An aspartate on a strand of our target, with more aspartates close by and a helix to either side, sits at the heart of the site we want to cover. The target is a bacterial polymerase beta nucleotidyltransferase domain-containing protein, and our binder is a nanobody. Every structure and every effect on binding here is a computer prediction, with nothing measured at the bench.

Here is the target: MDFGLKEFDLSYIIKKVSEFNEIEKAVIFGSRAKGNYKAGSDIDIAIMGDKVNFDVMSKLHSLLEDRGPLPYLFDIIDYTHLNHDELKAHIDRVGKVIYEKTVSNEKE

And here is the starting nanobody: EVQLVESGGGLVQAGGSLRLSCAASGSTSSIVTQRWYRQAPGKQRELVASINIQGLTNYVDSVKGRFTISRDNAENTLYLQMNSLKPEDTAVYYCWDSIFGSDFEEYWGQGTQVTVSS

The predicted pose of the binder on its target:
Amino acid sequence: MDFGLKEFDLSYIIKKVSEFNEIEKAVIFGSRAKGNYKAGSDIDIAIMGDKVNFDVMSKLHSLLEDRGPLPYLFDIIDYTHLNHDELKAHIDRVGKVIYEKTVSNEKE
Amino acid sequence: EVQLVESGGGLVQAGGSLRLSCAASGSTSSIVTQRWYRQAPGKQRELVASINIQGLTNYVDSVKGRFTISRDNAENTLYLQMNSLKPEDTAVYYCWDSIFGSDFEEYWGQGTQVTVSS
């Protein structure tokens, strides 16, 4: 799956997402997940994790838009703490997982 | 099926302030991301500021510290507070909404002129 993105660009996004211990899972949603995007469409990313907060969102956004080499606009949503039922349902329905943290089993 | 109407533009002296408003009507319950863009004569339209559904904001460097994007969800109105205006801020300002209905759609306002005189 390519979401209308170059392979390098997708790998870069995944790498930056993976740098945050707070992020347990990340999903692309919206038009890029559905395949009906336009050339100038944003990249919509939902991140999940109990410890995700506004600071994590802001830092990831800065890494992708302000400090990254990519020509895309990004919108980042904290799915775990999102209070918008219709958007959550959309993400559940069309979202495509791009990153899932490798979880070490904790004893007991 | 969403209409966006900007207001609050006008002529102002350098150093002055303006507050732009963008009222949304229609099927507004699924607004996700909202932005202000601007276009000066002979230039490409550029992003000024954005705010998402959870309050994450971004600003172009030239307006950081001077402009503030905000919204009133109860009134479906997006704002741009512009302080310490400079002649370089002269442009037509447009609001832009990303709306989730049956799919993501984007809508533009018609624009409001801001002119900053020295």

Numbering is sequential along each chain, with no antibody scheme. That aspartate is the target's Asp75, and the nanobody's loops, CDR1, CDR2 and CDR3, gather around it. Every edit is to the nanobody, and each variant is built on and compared with the baseline, our best design so far.

We begin with valine 32 to glutamate in CDR1 and glutamine 54 to asparagine in CDR2. The valine grazes target Asp75 and Leu87; the glutamine lies against target Met57, Asp78 and Leu82 and hydrogen-bonds to the Asp78 backbone. In silico, the variant ties with the baseline, which stays. Asn54 keeps that bond, while Glu32 meets target Phe29 but sits near the like charges of Asp44 and Asp75, so gains and costs may cancel.

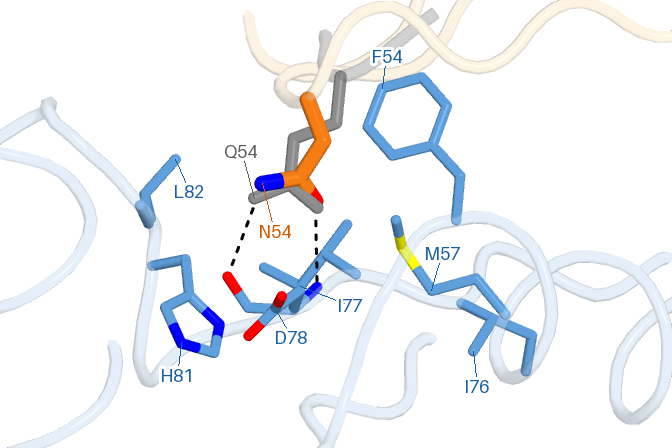
Glutamine 54 to asparagine, with the old side chain gray, the new one orange, and target residues including Met57, Asp78 and Leu82 blue. Each close-up shows one of several predicted models, with close polar atoms joined by dashes; some don't hold up in repeat predictions, and the text doesn't count them.

Next come leucine 56 to tyrosine in CDR2 and aspartate 103 to arginine in CDR3. The leucine rests on a target helix, against Phe54, Met57, Ser58 and His61, and the aspartate forms a salt bridge with target Lys34. This variant performs much like the baseline and is set aside. Tyr56 holds only Met57 and the bridge is gone, but new links, from binder Arg35 to target Asp75 and from the binder's Ser102 backbone to Lys34, may compensate.

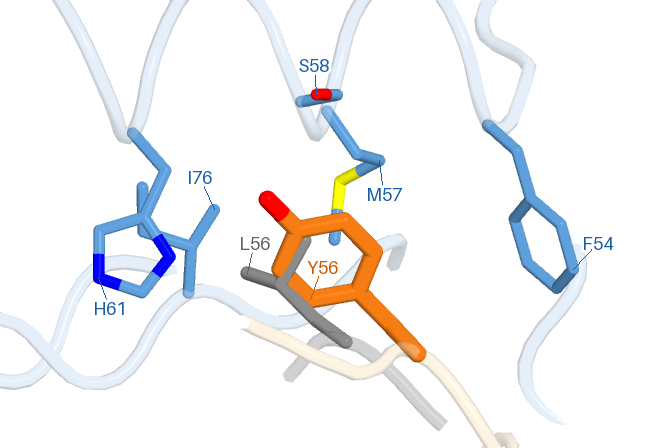
Leucine 56 to tyrosine, beside target Phe54, Met57 and His61.

Now take glutamine 54 to valine, replacing the side chain that reaches the target's Asp78 backbone. The variant underperforms badly in silico. Valine touches target Met57 and Ile77, but its short, nonpolar side chain gives up the hydrogen bond and the Leu82 contact, probably explaining the drop.

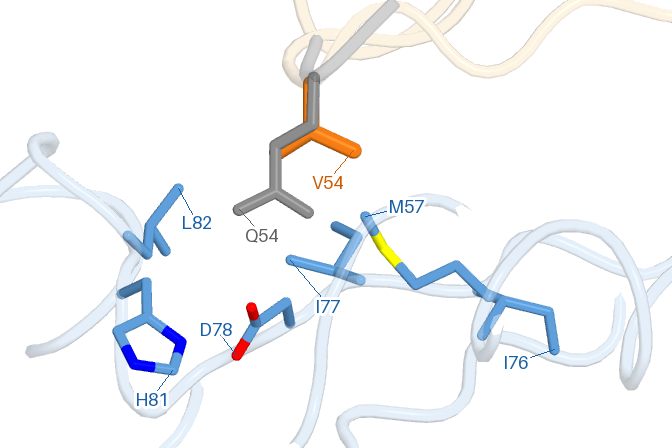
Glutamine 54 to valine, near target Met57, Ile77 and Asp78.

Next door, isoleucine 53 to lysine changes a residue that leans on target His84. The result underperforms in silico. Lysine still meets His84, so the contacts don't explain the loss.

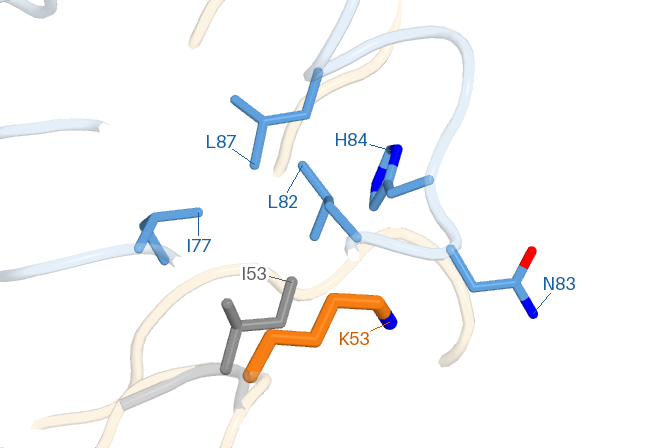
Isoleucine 53 to lysine, near target Leu82, His84 and Leu87.

Consider serine 30 to asparagine in CDR1 with phenylalanine 100 to tyrosine in CDR3. The serine only brushes target His84, and the phenylalanine sits against target His90. In silico this pair outperforms the baseline, and both edits carry forward. Tyr100 adds target Phe29 and Leu87, binder Val32 also settles against Leu87, and Asn30 stays peripheral. Broader nonpolar packing is a plausible reason, though this variant cannot separate the edits.

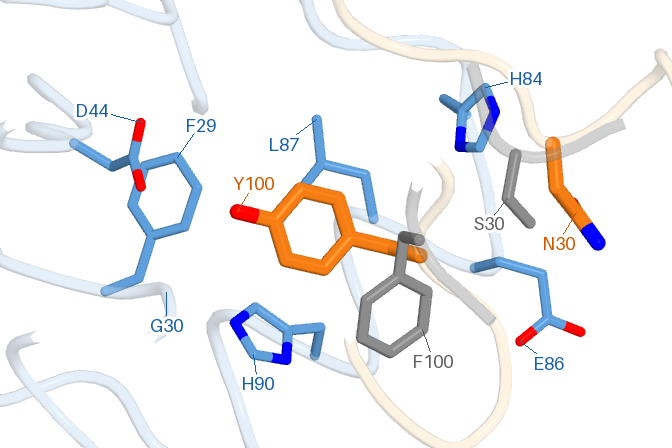
Serine 30 to asparagine and phenylalanine 100 to tyrosine, with target Phe29, His84, Leu87 and His90.

Arginine 35 to lysine, in CDR1, alters the salt-bridge partner of target Asp42. The prediction hardly moves, and arginine stays. Lysine makes the same bridge, suggesting that either positive side chain serves.

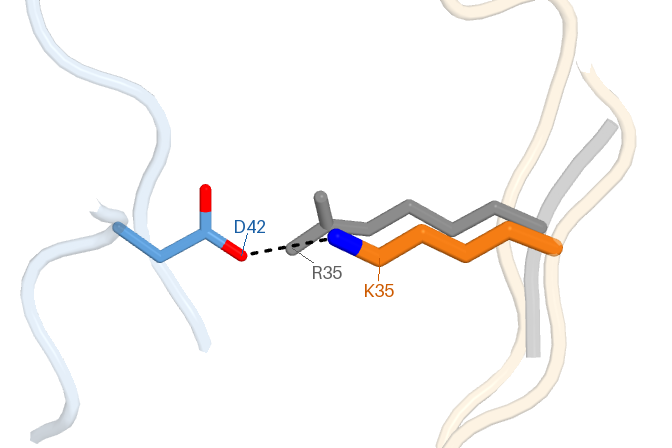
Arginine 35 to lysine, beside target Asp42.

Back in CDR2, we have asparagine 52 to phenylalanine with isoleucine 53 to histidine. The asparagine hydrogen-bonds to the target's Asp75 and Ile76 backbone, while the isoleucine contacts its His84. This variant underperforms by a wide margin in silico. His53 keeps its contact, and Phe52 lies against target His61 and Asp75 without the hydrogen bonds. Losing those is the likelier cause, although the histidine may contribute.

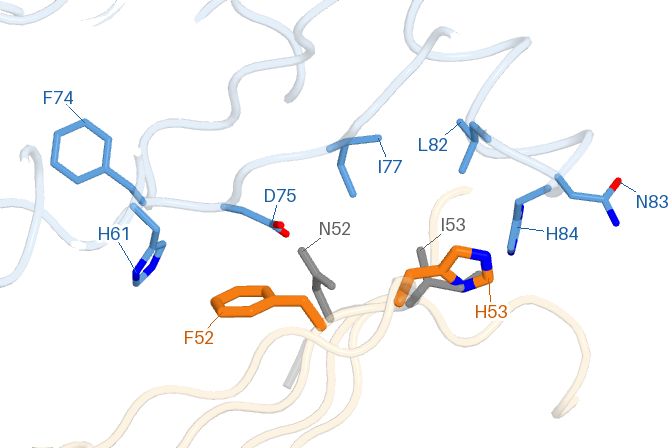
Asparagine 52 to phenylalanine and isoleucine 53 to histidine, with target His61, Asp75 and His84.

What about serine 29 to glycine, in CDR1, with tyrosine 100 to arginine? The serine's backbone bonds to target His84, and the tyrosine covers target Phe29, Leu87 and His90. Together the edits underperform in silico. Gly29 preserves the bond, while Arg100 trades the packing for a salt bridge to target Asp44. That trade, or a floppier loop from glycine, could be responsible.

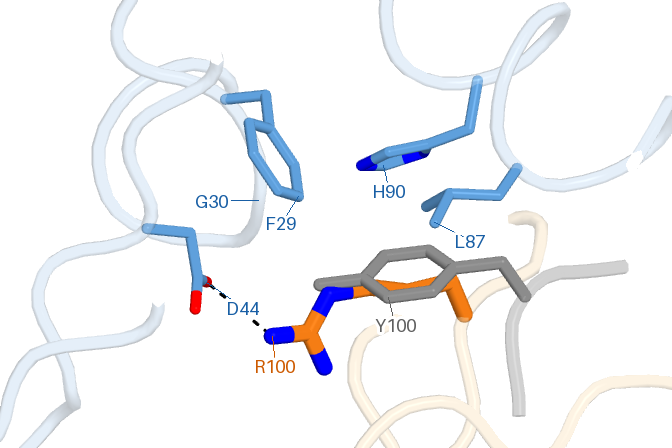
Tyrosine 100 to arginine, among target Phe29, Asp44, Leu87 and His90.

Glutamine 54 to asparagine now appears alone, again where the binder meets target Met57, Asp78 and Leu82. In silico, it underperforms the baseline. The bond to the Asp78 backbone survives, but the shorter side chain misses Leu82, binder Asn52 loses its bond to target Asp75, and binder Leu56 loses some packing. Glutamine's length seems useful; the earlier tie involved a companion edit and a different baseline.

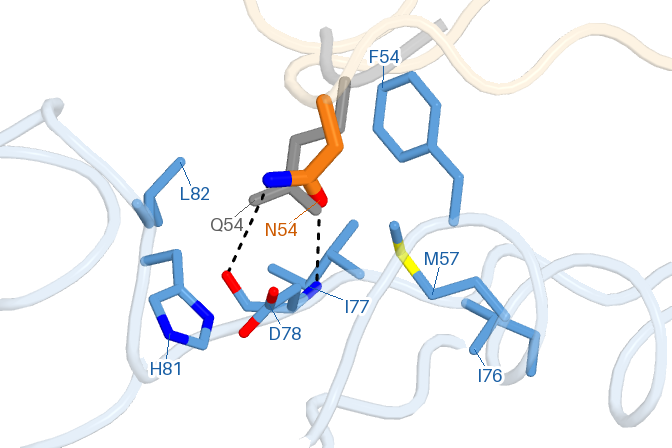
Glutamine 54 to asparagine, beside target Met57, Asp78 and Leu82.

Isoleucine 31 to proline changes a CDR1 residue that just skims target His84. The variant comes out level in silico and is not kept. Proline has no lasting target contact, so this position probably contributes little.

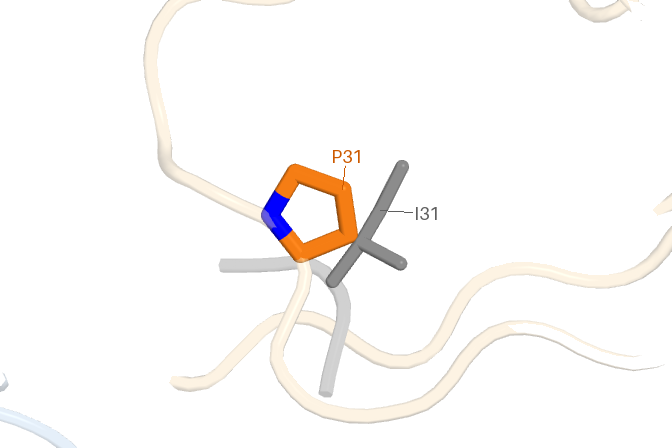
Isoleucine 31 to proline, with no target residue near enough to draw.

In CDR3, tyrosine 100 to lysine comes with serine 102 to glycine. The tyrosine lies against target Phe29, Leu87 and His90, and the serine scarcely reaches target Arg93. The computed result is a draw, leaving the baseline in place. Lys100 bridges to target Asp44 while still touching Leu87, and the Gly102 backbone bonds to target Lys34, perhaps offsetting the lost ring.

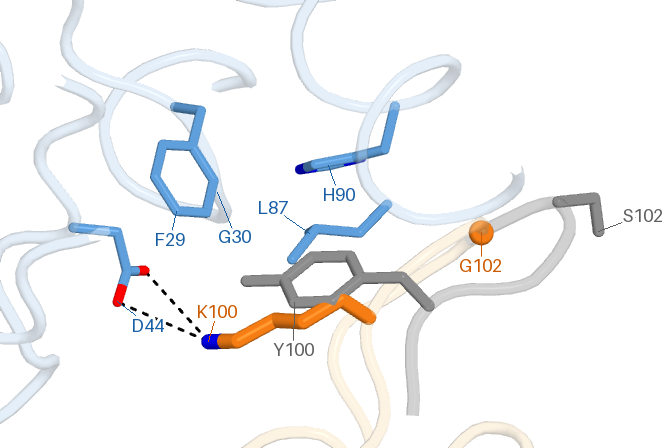
Tyrosine 100 to lysine and serine 102 to glycine, with target Asp44, Leu87 and His90.

Then we have leucine 56 to proline, where the leucine spans target Phe54, Met57, His61 and Ile76. In silico the variant underperforms heavily. Proline retains only Phe54 and Met57, and its ring may also strain the loop.

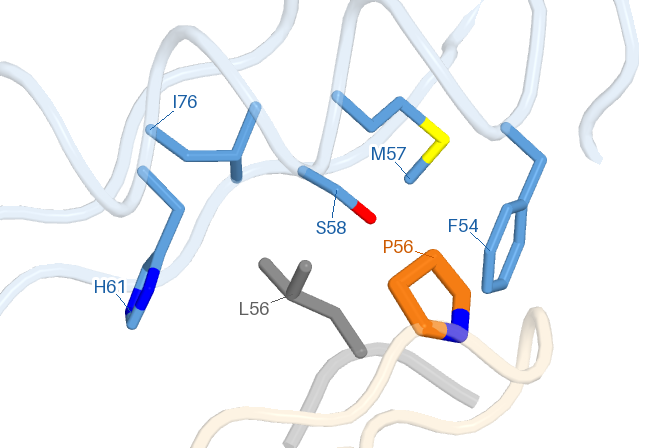
Leucine 56 to proline, facing target Phe54, Met57, His61 and Ile76.

Leucine 56 to aspartate replaces that same helix-facing side chain. It underperforms in silico. Aspartate hydrogen-bonds to target His61 but loses Phe54 and Ile76, and its charge probably suits this largely nonpolar patch poorly.

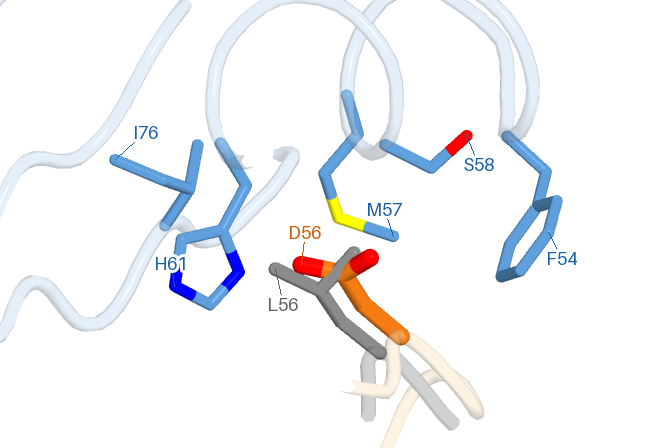
Leucine 56 to aspartate, facing target Met57, Ser58 and His61.

Asparagine 30 to serine reverses an earlier edit, at a residue in glancing contact with target His84 and Glu86. The variant matches the baseline in silico, so asparagine remains. Serine gains a hydrogen bond to Glu86, and the tie suggests that Tyr100 supplied most of the earlier gain.

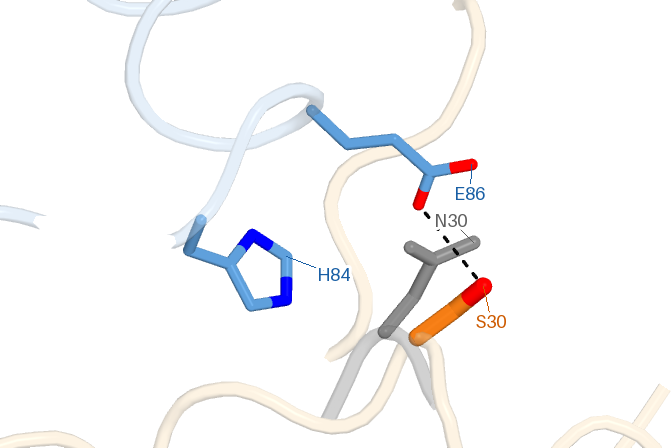
Asparagine 30 to serine, near target His84 and Glu86.

Now pair leucine 56 to asparagine with serine 102 to proline. The leucine covers the target helix around Met57, and the serine grazes target Arg93. The combination underperforms severely in silico. Asn56 bonds to target Ser58 but lets go of His61 and Ile76, while the Pro102 backbone bonds to target Lys34. Reduced nonpolar cover is a plausible cause, but so is a stiffened CDR3.

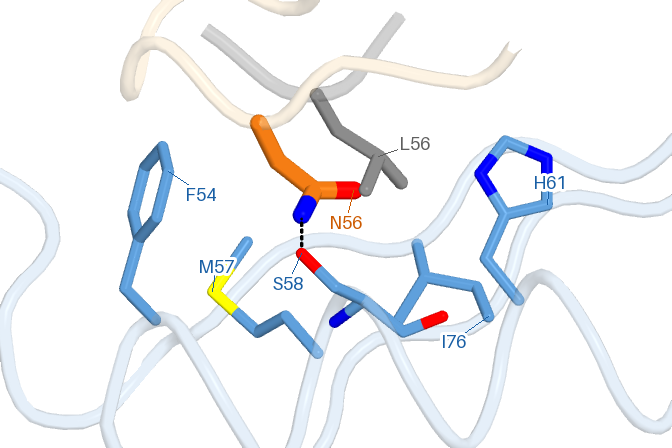
Leucine 56 to asparagine, beside target Phe54, Met57 and Ser58.

Serine 98 to lysine edits a CDR3 residue with no consistent target contact. This variant outperforms in silico and becomes the baseline. Lysine forms salt bridges with target Asp42 and Asp44, apparently supplying the reach and positive charge that serine lacks for this acidic cluster.

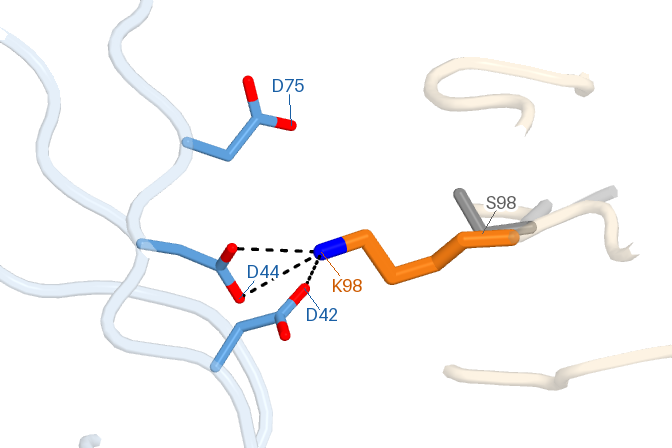
Serine 98 to lysine, with target Asp42, Asp44 and Asp75.

With valine 32 to tyrosine, we replace a side chain resting on target Leu87. There is no clear change in silico, and valine stays. Tyrosine adds target Phe29, Asp75 and Ile77, hydrogen-bonding to the aspartate, so extra contacts alone don't ensure better predicted binding.

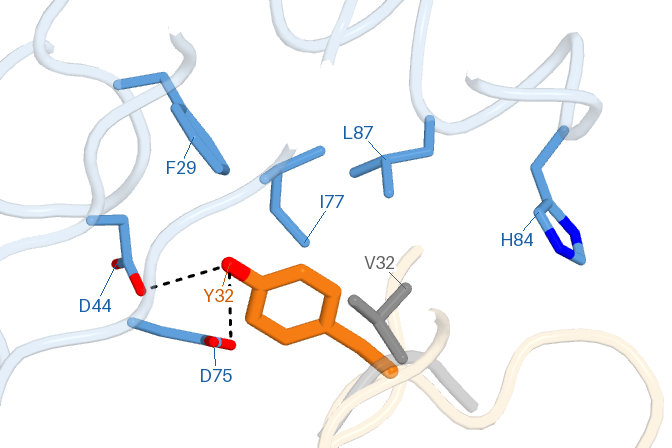
Valine 32 to tyrosine, among target Phe29, Asp75, Ile77 and Leu87.

Serine 29 to leucine returns to the residue whose backbone bonds to target His84. The variant runs even with the baseline in silico and is dropped. The bond persists, presumably because it needs no particular side chain.

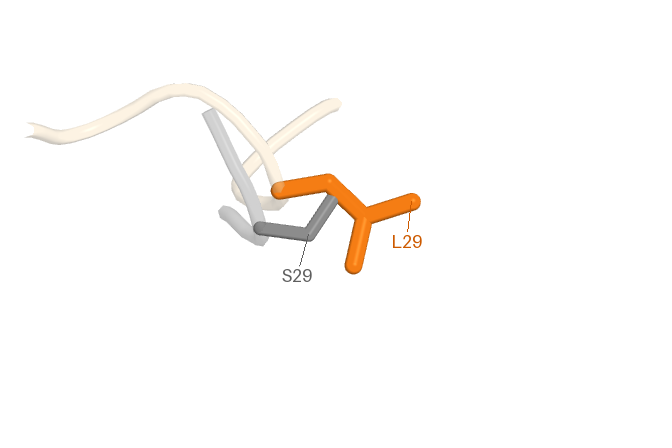
Serine 29 to leucine, with no target residue close enough to show.

Take leucine 56 to phenylalanine together with tyrosine 100 to leucine. The leucine contacts target Phe54, Met57, Ser58, His61 and Ile76; the tyrosine, target Phe29, Leu87 and His90. In silico the pair outperforms the baseline, and we keep both edits. Phe56 holds the helix contacts but not Ile76, and Leu100 lies along target Glu86, Leu87 and His90. Binder Arg35 gains a bridge to target Asp75 as binder Asn52 loses its bond there. A better nonpolar fit on the helices may be the reason, but neither edit can be credited alone.

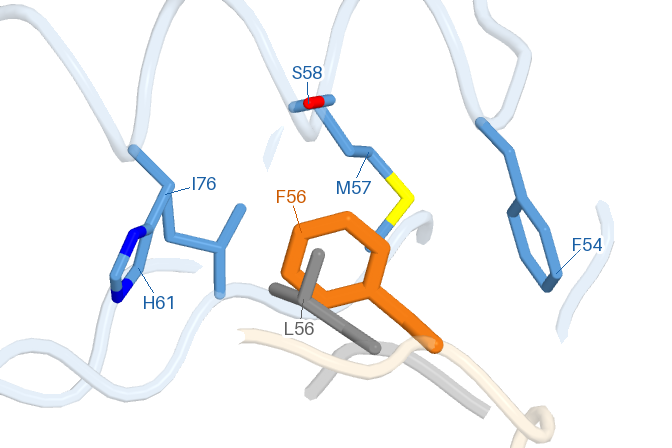
Leucine 56 to phenylalanine, against target Phe54, Met57, Ser58 and His61.

That is our best design, and it far outperforms the start in silico, with a confidently predicted interface. It carries serine 30 to asparagine, leucine 56 to phenylalanine, serine 98 to lysine and, by way of tyrosine, phenylalanine 100 to leucine.

Here is its sequence: EVQLVESGGGLVQAGGSLRLSCAASGSTSNIVTQRWYRQAPGKQRELVASINIQGFTNYVDSVKGRFTISRDNAENTLYLQMNSLKPEDTAVYYCWDKILGSDFEEYWGQGTQVTVSS

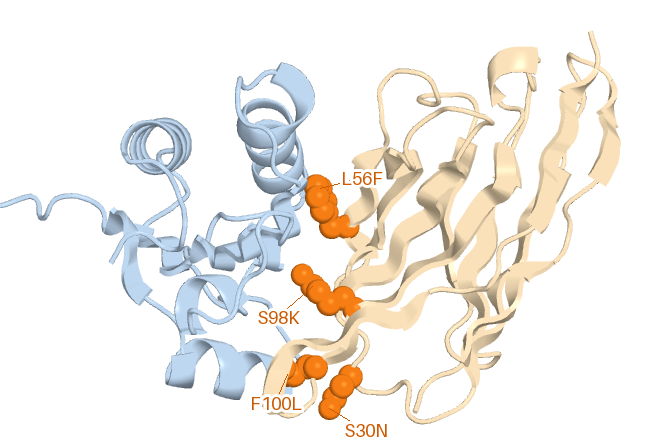
The whole final complex, with the target pale blue, the binder pale orange, and side chains that differ from the start as orange spheres.

So what does this target want? The predictions favor positive charge facing its Asp42, Asp44 and Asp75: lysine at binder position 98, and arginine or lysine at 35. On the flanking helices they favor sizeable hydrophobic side chains: leucine or phenylalanine at binder position 56, against target Phe54 and Met57, and leucine or tyrosine at 100, against target Leu87 and His90. Along the target strand from Asp75 to Asp78, they favor the hydrogen-bonding amides of binder Asn52 and Gln54, with isoleucine between them.

They disfavor shortening binder position 54, lysine at 53, and proline or aspartate at 56. Phenylalanine at 52, asparagine at 56 and arginine at 100 are also suspect, though each appears only alongside another edit. Single edits at binder positions 29 through 32 make little predicted difference.